The binder covers a patch of a Nocardia cyclase where strands and neighbouring loops present aromatic and aliphatic side chains among a few polar ones. All structures here are computed, as is every verdict on whether a change helps or harms binding; nothing is measured.

Target sequence: MTVQVAGDAPGSAASGSAVAITLTPAQESVPGSSNGFTVNNIHDLKVVTPDPTNATVTSASLSGGTVAGTVDTSGGVVTMSVPGPIAGGSTFTLPAETINTTAGTSGSITTTYAGTSYSDPGMTLTSNVQGPLGPLDVPISCYPSPAPTFTTTTIGG

Starting binder sequence: MKLSLKGVTVELKDGVIYVTVTGGKKKDVLKNIKGLITDIALIFYANDEEKAQNIFKQLKEFKLELDDDEDIDDLDKIIKFKN

Predicted structure:
């Protein structure tokens, strides 16, 4: 699954000022089949955004999209969770994620998605596939390659 | 990784698929072996279509030679994954 994301943030901000960053995913499709087996649905999607560099996260929220989700800001990451189910062969749009921050003292505030490999993923989900012995839950791990930079805000002081 | 159904256990360990059979009719055992190996490939190689399809190709060639009239007891068979 390839997720296109539009980032919106100020180009510059004063040290210690409030900076809101919005990441807006584009519409995605769930394949109707995988490896020749019907995909019934996907569920339990998680997308991990590391805390932006040189900033402190104060809150996060979700808006829009076609599927319901929640967001958690603990642990040095911002995690979006979407329970689903989302039907195989359908389209969906994840909610836009707004991350509210306080700018640090210097440098640049940058945003990306987590993940460096299938064993260190930034996105996980479960695909329910109609296997030969009945429905089968298949864990899916995804990571961005190359690592994206969605926004850059230069801290001026 | 280990999956079991009705006297058939299939385990993927270090790139080798192991099959253990503790009982069952020949036709049911073969169906369950092929089905469990398919499920393991779907799970383990979800992000690797080439390896998944290689296992499916080996399954098409897989044959289990047993006596026509016997229930299967304590059968171990190794199916090796090939790149």
């Amino acid at each position: 699954m390839t997720v296109q994301v539009a980032g919106d943030a100020p180009g510059s901000a004063a040290s210690g000022s409030a900076v809101a960053i919005t990441l807006t995913p584009a519409q995605e499709s769930v394949p109707g089949s995988s490896n020749g087996f019907t995909v019934n649905n996907i569920h339990d999607l998680k997308v991990v955004t590391p805390d932006p560099t040189n900033a402190t996260v104060t809150s996060a929220s979700l808006s829009g999209g076609t599927v319901a989700g929640t967001v958690d800001t603990s642990g040095g990451v911002v995690t979006m969770s979407v329970p689903g189910p989302i039907a195989g062969g359908s389209t969906f749009t994840l909610p836009a994620e707004t991350i509210n921050t306080t700018a640090g003292t210097s440098g640049s505030i940058t945003t990306t998605y987590a993940g460096t490999s299938y064993s260190d993923p930034g996105m996980t989900l479960t695909s329910n596939v109609q296997g030969p012995l009945g429905p089968l839950d298949v864990p899916i791990s995804c990571y961005p390659s190359p690592a994206p930079t969605f926004t850059t805000t230069t801290i001026g002081g | 990784m280990k999956l079991s159904l009705k006297g058939v256990t299939v385990e993927l360990k270090d790139g080798v698929i192991y099959v253990t059979v503790t009982g069952g009719k020949k036709k049911d055992v073969l169906k369950n072996i092929k089905g469990l190996i398919t499920d393991i490939a779907l799970i383990f190689y979800a992000n690797d279509e080439e390896k998944a399809q290689n296992i499916f190709k080996q399954l098409k060639e897989f044959k289990l030679e047993l006596d026509d009239d016997e229930d299967i007891d304590d059968l171990d068979k190794i199916i090796k994954f090939k790149n």

At the outset, the binder's first helix lies against the target's Phe37, Pro132, Leu133 and Leu136, and its second helix meets the target's Asn35 and Phe37. Mutations are always in the binder, and each variant is compared with the parent sequence, the best design up to that point.

## Positions 5, 39 and 47

The first variant has valine in place of Leu5, isoleucine in place of Asp39 and histidine in place of Asn47. The original residues, in a strand, a helix and a loop, touch the target's Leu133, Leu136 and Tyr118 respectively. The prediction: a far worse binder. No reliable bound arrangement emerges, so the damage cannot be traced to any one contact. The parent is kept.

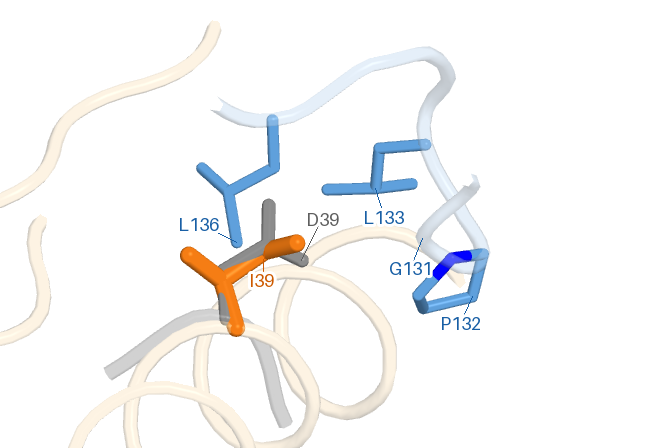
Isoleucine in place of Asp39, overlaid on the parent's pose near target Gly131, Pro132, Leu133 and Leu136, with the old side chain gray, the new one orange and the target blue. These views use one predicted model apiece and draw its polar contacts as dashes; only those that persist from model to model count as bonds in the text.

## Positions 3 and 66

Arginine goes in place of Leu3, in the first strand, and tyrosine in place of Leu66, in a loop. Neither leucine keeps contact with the target. Predicted engagement intensifies, and this variant becomes the parent. Arg3 grazes the target's Leu136, Tyr66 stays clear, and the binder's Leu42 now reaches target Asn35. Arginine's long side chain may extend the interface, but the credit belongs to the pair.

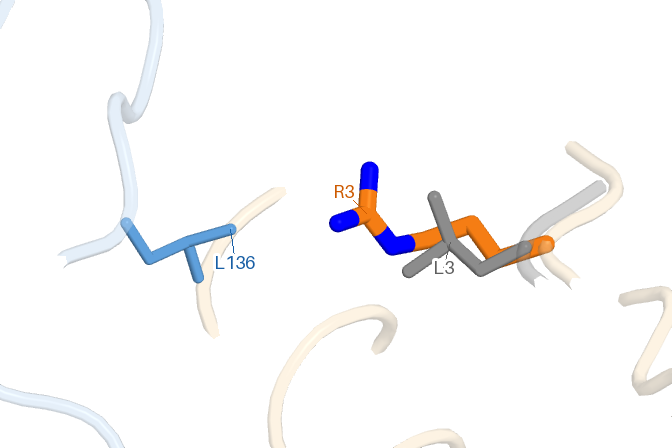
Arginine in place of Leu3, with target Leu136.

## Positions 32, 35 and 36

The first helix receives threonine in place of Asn32, alanine in place of Gly35 and tryptophan in place of Leu36. Leu36 rests against the target's Leu133, Asn32 brushes it, and Gly35 skims both it and Pro132. The expected effect is that binding gets much weaker, and the parent stands. The variant cannot be placed on the target with any certainty. Added bulk at 35 and 36 may crowd the target's loop.

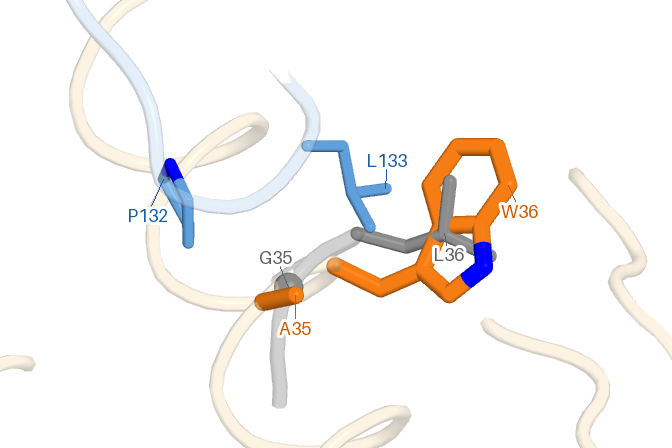
Alanine in place of Gly35 and tryptophan in place of Leu36, with target Pro132 and Leu133.

## Position 77

Isoleucine goes in place of Lys77, a fourth-strand residue with no lasting target contact. The computed result: a better binder, and the new parent. Ile77 is also outside the interface, so contacts do not explain the gain. Beta-branched side chains suit strands, and this one may steady the fold.

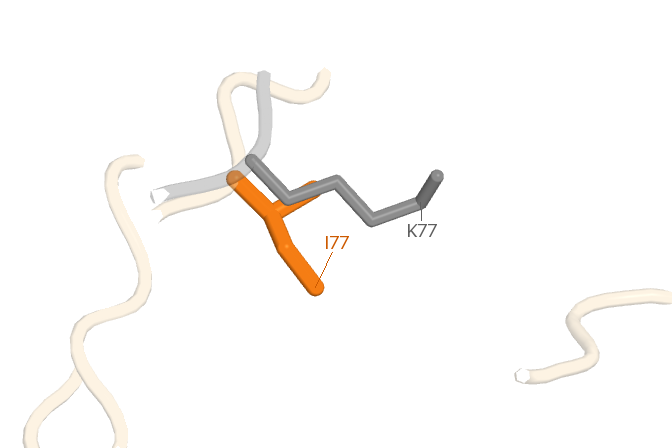
Isoleucine in place of Lys77, with no target residue near enough to draw.

## Positions 5, 20 and 71

This variant has tyrosine in place of Leu5, serine in place of Thr20 and glutamate in place of Asp71. Only Leu5 touches the target, at Leu133. Modelled engagement strengthens, and all three mutations are carried forward. Tyr5 still meets Leu133, while the others remain off the interface. An aromatic ring may cover that leucine more fully, although its contribution is not isolated.

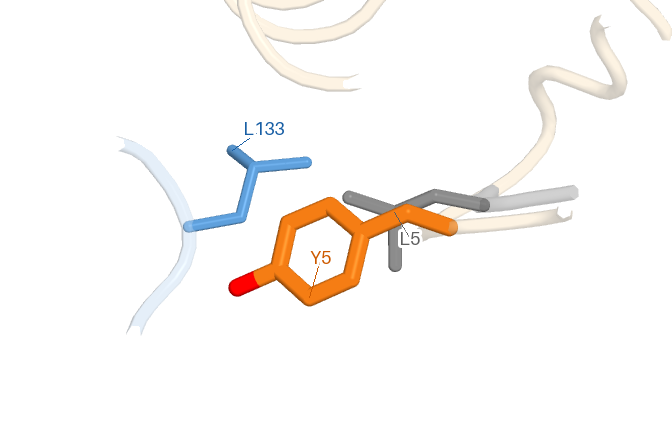
Tyrosine in place of Leu5, with target Leu133.

## Positions 59 and 74

Alanine goes in place of Leu59, in the second helix, and glutamate in place of Asp74, in a loop. Both original residues lie outside the interface. Binding is expected to get weaker, so the parent is retained. The new residues also miss the target, yet the binder's Leu42 and Glu49, which both touch target Asn35 in the parent, lose that contact. Shortening the leucine may loosen the packing between the helices.

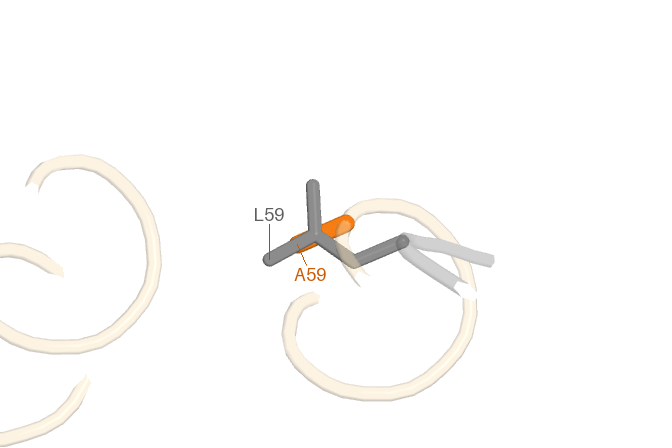
Alanine in place of Leu59, with no target residue in range.

## Positions 6 and 67

Two loop residues without regular target contact change, with glycine in place of Lys6 and proline in place of Asp67. The prediction: essentially no change in binding. Neither new residue reaches the target, and the loops appear to tolerate the pair. The parent stays.

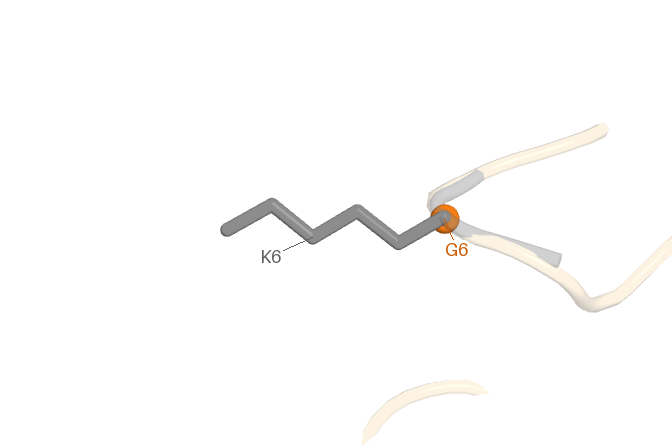
Glycine in place of Lys6, with no target residue nearby.

## Position 6

Glycine in place of Lys6, off the interface, is now tried alone. Predicted engagement persists about unchanged, and the mutation is not adopted. Gly6 makes no contact either, which suggests that the previous result did not hide two opposing effects.

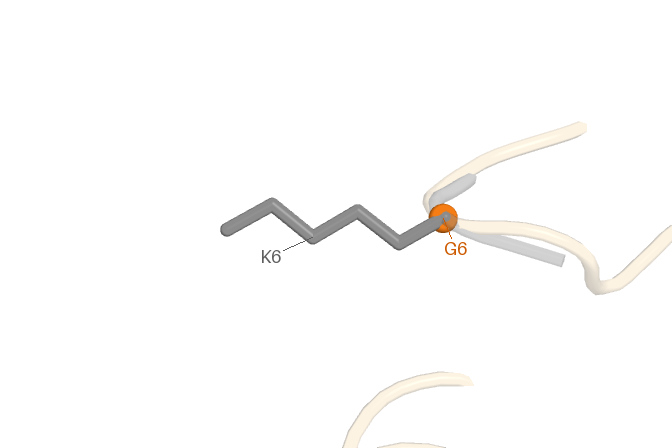
Glycine in place of Lys6 as a single mutation, with no target residue in range.

## Position 49

Tryptophan goes in place of Glu49, which lies against the target's Asn35 from the second helix. The predicted effect is that binding gets weaker, and the parent is kept. Trp49 still touches Asn35, but the binder's Leu42 no longer does, and its Gln53 loses a hydrogen bond to the Asn35 backbone. The large ring probably disturbs the fit around this small polar residue.

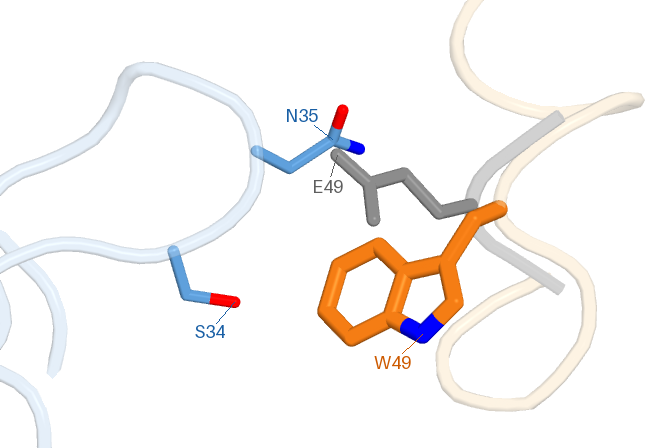
Tryptophan in place of Glu49, with target Ser34 and Asn35.

## Positions 3 and 66 again

Leucine returns in place of both Arg3, which grazes the target's Leu136, and Tyr66, which has no stable contact. The modelled result: a worse binder. Neither leucine engages the target. The arginine and tyrosine are retained, since the pair evidently still helps after the intervening mutations, though their separate shares remain unknown.

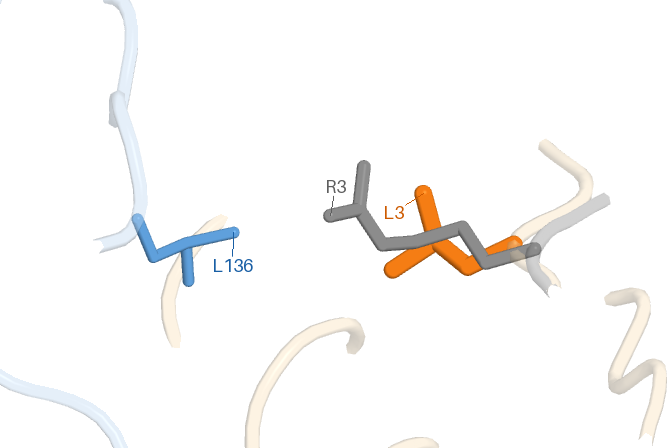
Leucine in place of Arg3, with target Leu136.

## Positions 42 and 52

This variant has isoleucine in place of Leu42, which touches the target's Asn35, Phe37 and Leu136, and aspartate in place of Ala52, which lightly meets Asn35. Computed engagement wanes sharply, and the parent stands. Ile42 keeps Phe37 and Leu136, but both mutated positions lose Asn35, as do the binder's Glu49 and the backbone hydrogen bond from its Gln53. A new contact between binder Asn47 and target Ile140 does not compensate. Either branching at 42 or charge at 52 could dislodge Asn35.

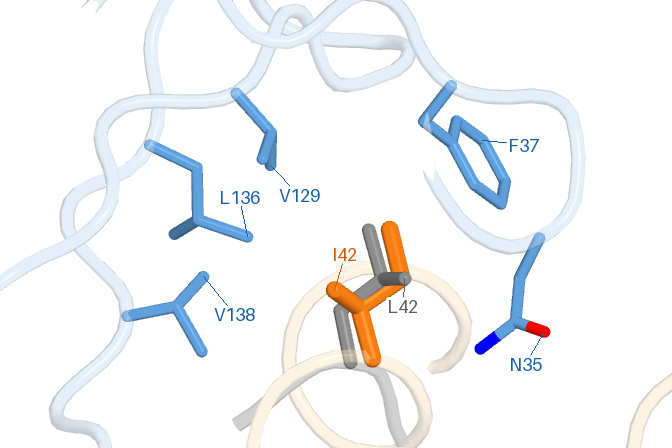
Isoleucine in place of Leu42, with target Asn35, Phe37, Val129, Leu136 and Val138.

## Positions 15, 44 and 74

Aspartate goes in place of Gly15, valine in place of Phe44 and glutamate in place of Asp74. Phe44 is in the first helix, the others are in loops, and none holds a target contact. Binding is predicted to get weaker, so the parent remains. The new residues stay off the target, and the binder's Tyr45 gains Asn35. However, its Glu49 leaves Asn35, its Gln53 loses the backbone bond, and its Phe56 leaves target Phe37, suggesting that the second helix shifts.

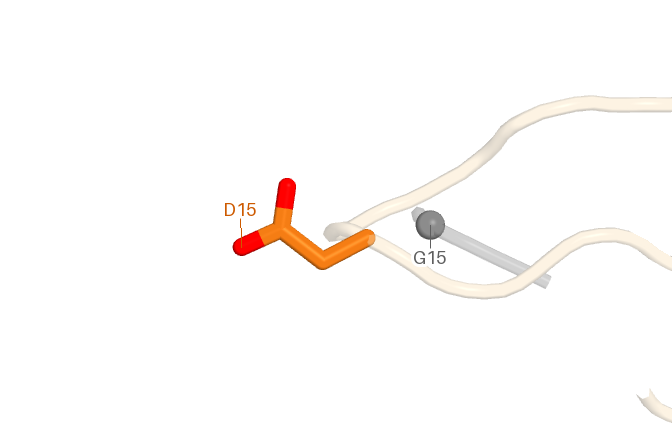
Aspartate in place of Gly15, with no target residue close by.

## Positions 38, 39 and 42

The first helix takes tyrosine in place of Thr38, valine in place of Asp39 and serine in place of Leu42. On the target, Thr38 touches Phe37 and Pro132, Asp39 touches Leu136, and Leu42 spans Asn35, Phe37 and Leu136. The prediction: a much worse binder, which is set aside. No dependable complex is obtained. Serine plausibly removes hydrophobic cover while tyrosine crowds the site, but the effects cannot be separated.

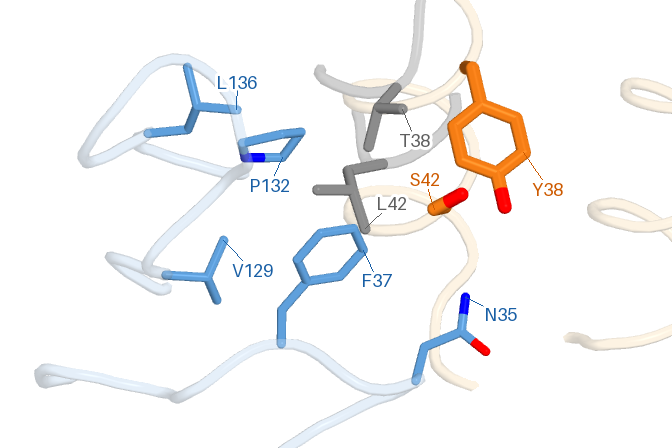
Serine in place of Leu42 and tyrosine in place of Thr38, with target Asn35, Phe37, Val129, Pro132 and Leu136.

## Positions 39, 49 and 53

Here leucine goes in place of Asp39, arginine in place of Glu49 and lysine in place of Gln53. Asp39 meets the target's Leu136, Glu49 meets its Asn35, and Gln53 hydrogen-bonds to Asn35, including its backbone. Predicted engagement falls steeply, and the parent is kept. The binding position becomes uncertain. Lysine cannot reproduce glutamine's combination of donor and acceptor, which may matter, although all three mutations are suspects.

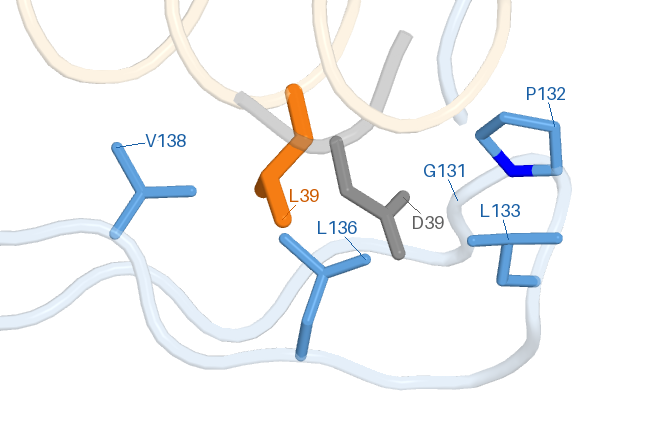
Leucine in place of Asp39, with target Gly131, Pro132, Leu133, Leu136 and Val138.

## Position 44

Valine in place of Phe44, which has no regular target contact, is tested alone. The expected effect is that binding gets far weaker, and the parent stays. Val44 remains off the target. The binder's Tyr45 gains Asn35, but Leu42 and Glu49 lose it, and Gln53 loses its backbone bond. Phe44 probably supports the helices from within. Why the triple mutant containing this valine suffers less is unexplained.

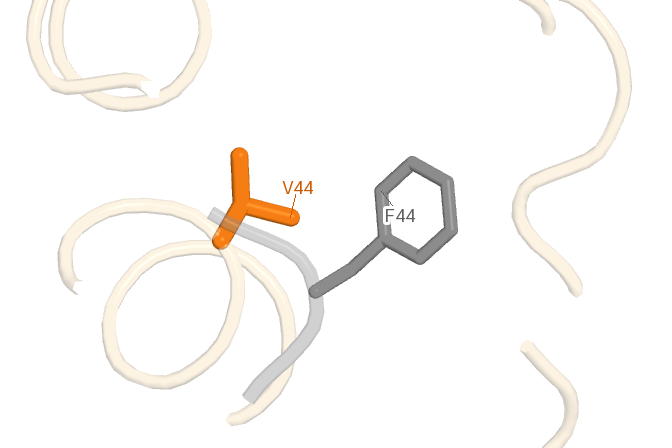
Valine in place of Phe44, with no target residue in range.

## Position 30

Glutamate goes in place of Leu30, a first-helix residue outside the interface. The computed result: no appreciable change in binding, and no change of parent. Glu30 also misses the target, and tolerance of a charge suggests an exposed position.

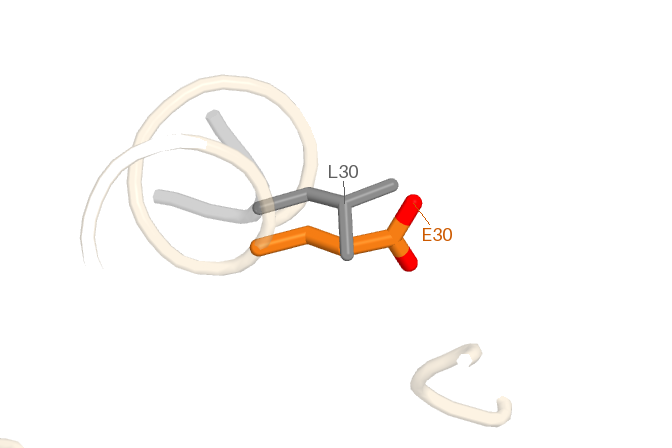
Glutamate in place of Leu30, with no target residue nearby.

## Position 74

Glutamate in place of Asp74, a loop residue clear of the target, is tried alone. Modelled engagement holds about level, and the parent is retained. Glu74 adds no contact and preserves the charge. By inference, the earlier loss with alanine in place of Leu59 is mainly due to the alanine.

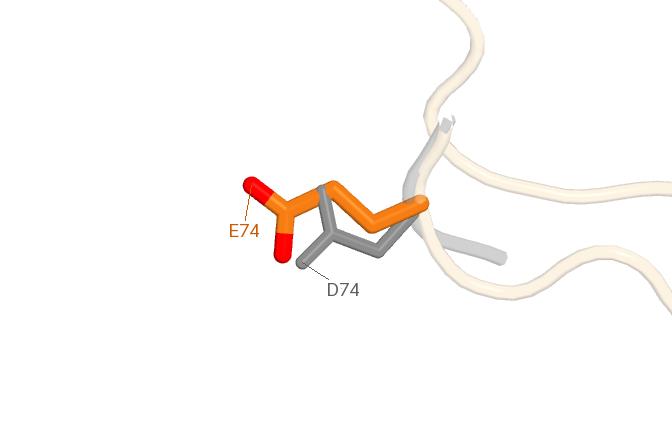
Glutamate in place of Asp74, with no target residue close by.

## Positions 43 and 47

Asparagine goes in place of Ile43, which touches the target's Leu136, and histidine in place of Asn47, which touches its Tyr118. Binding is expected to get much weaker, so the parent stands. Asn43 trades Leu136 for target Pro139 and a hydrogen bond to the Asp137 backbone. His47 keeps Tyr118, adds target Ile140 and Ser141, and bonds to the Ser141 backbone. These additions may fail to repay the lost hydrophobic contact, since polar groups must shed water to bind. Histidine could itself be unfavorable, as both variants carrying it fare badly.

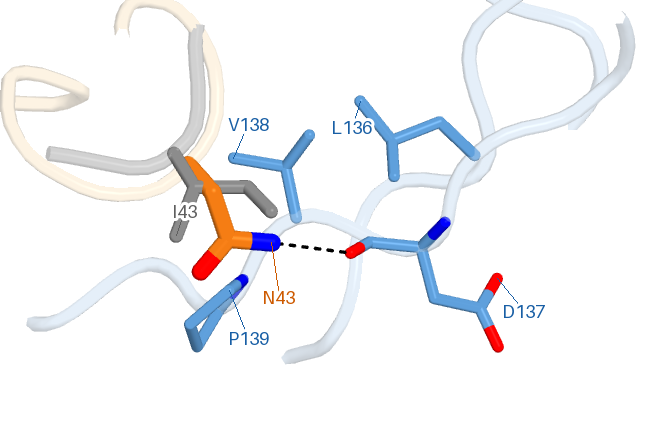
Asparagine in place of Ile43, with target Leu136, Asp137, Val138 and Pro139.

## What the predictions favor

The best design carries Arg3, Tyr5, Ser20, Tyr66, Glu71 and Ile77. It is predicted to bind far better than the starting sequence, with a confidently modelled interface.

Final binder sequence: MKRSYKGVTVELKDGVIYVSVTGGKKKDVLKNIKGLITDIALIFYANDEEKAQNIFKQLKEFKLEYDDDEEIDDLDIIIKFKN

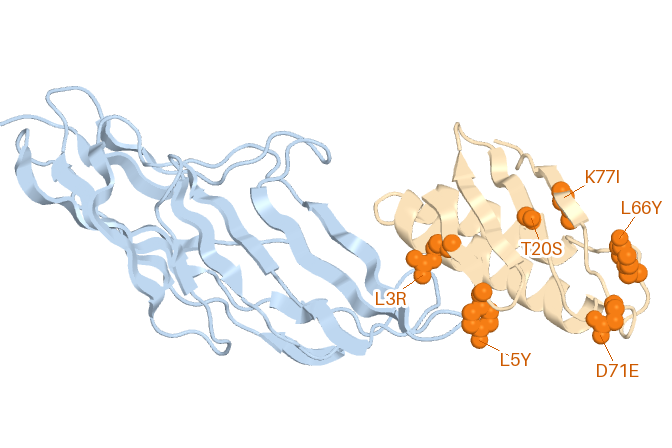
The final complex, with the target pale blue, the binder pale orange and the side chains that differ from the start as orange spheres.

The predictions favor hydrophobic cover for the target's Leu133, Leu136 and Phe37, supplied by the binder's Tyr5, Leu36, Leu42, Ile43 and Phe56. Compact Thr38 fits against target Phe37 and Pro132, and Asn47 meets target Tyr118. The target's Asn35 appears to want a close fit among Leu42, Glu49 and Phe56, with hydrogen bonds from the Gln53 amide. Behind the interface, large hydrophobic residues at 44 and probably 59 are preferred, as are isoleucine at 77 and the pairing of Arg3 with Tyr66.

The clearest mutations to avoid are tryptophan at 49 and valine at 44. Extra bulk at 35, 36 or 38, polar residues at 42 or 43, histidine at 47 and hydrophobic replacements for Asp39 all accompany large predicted losses, though only in combination with other mutations.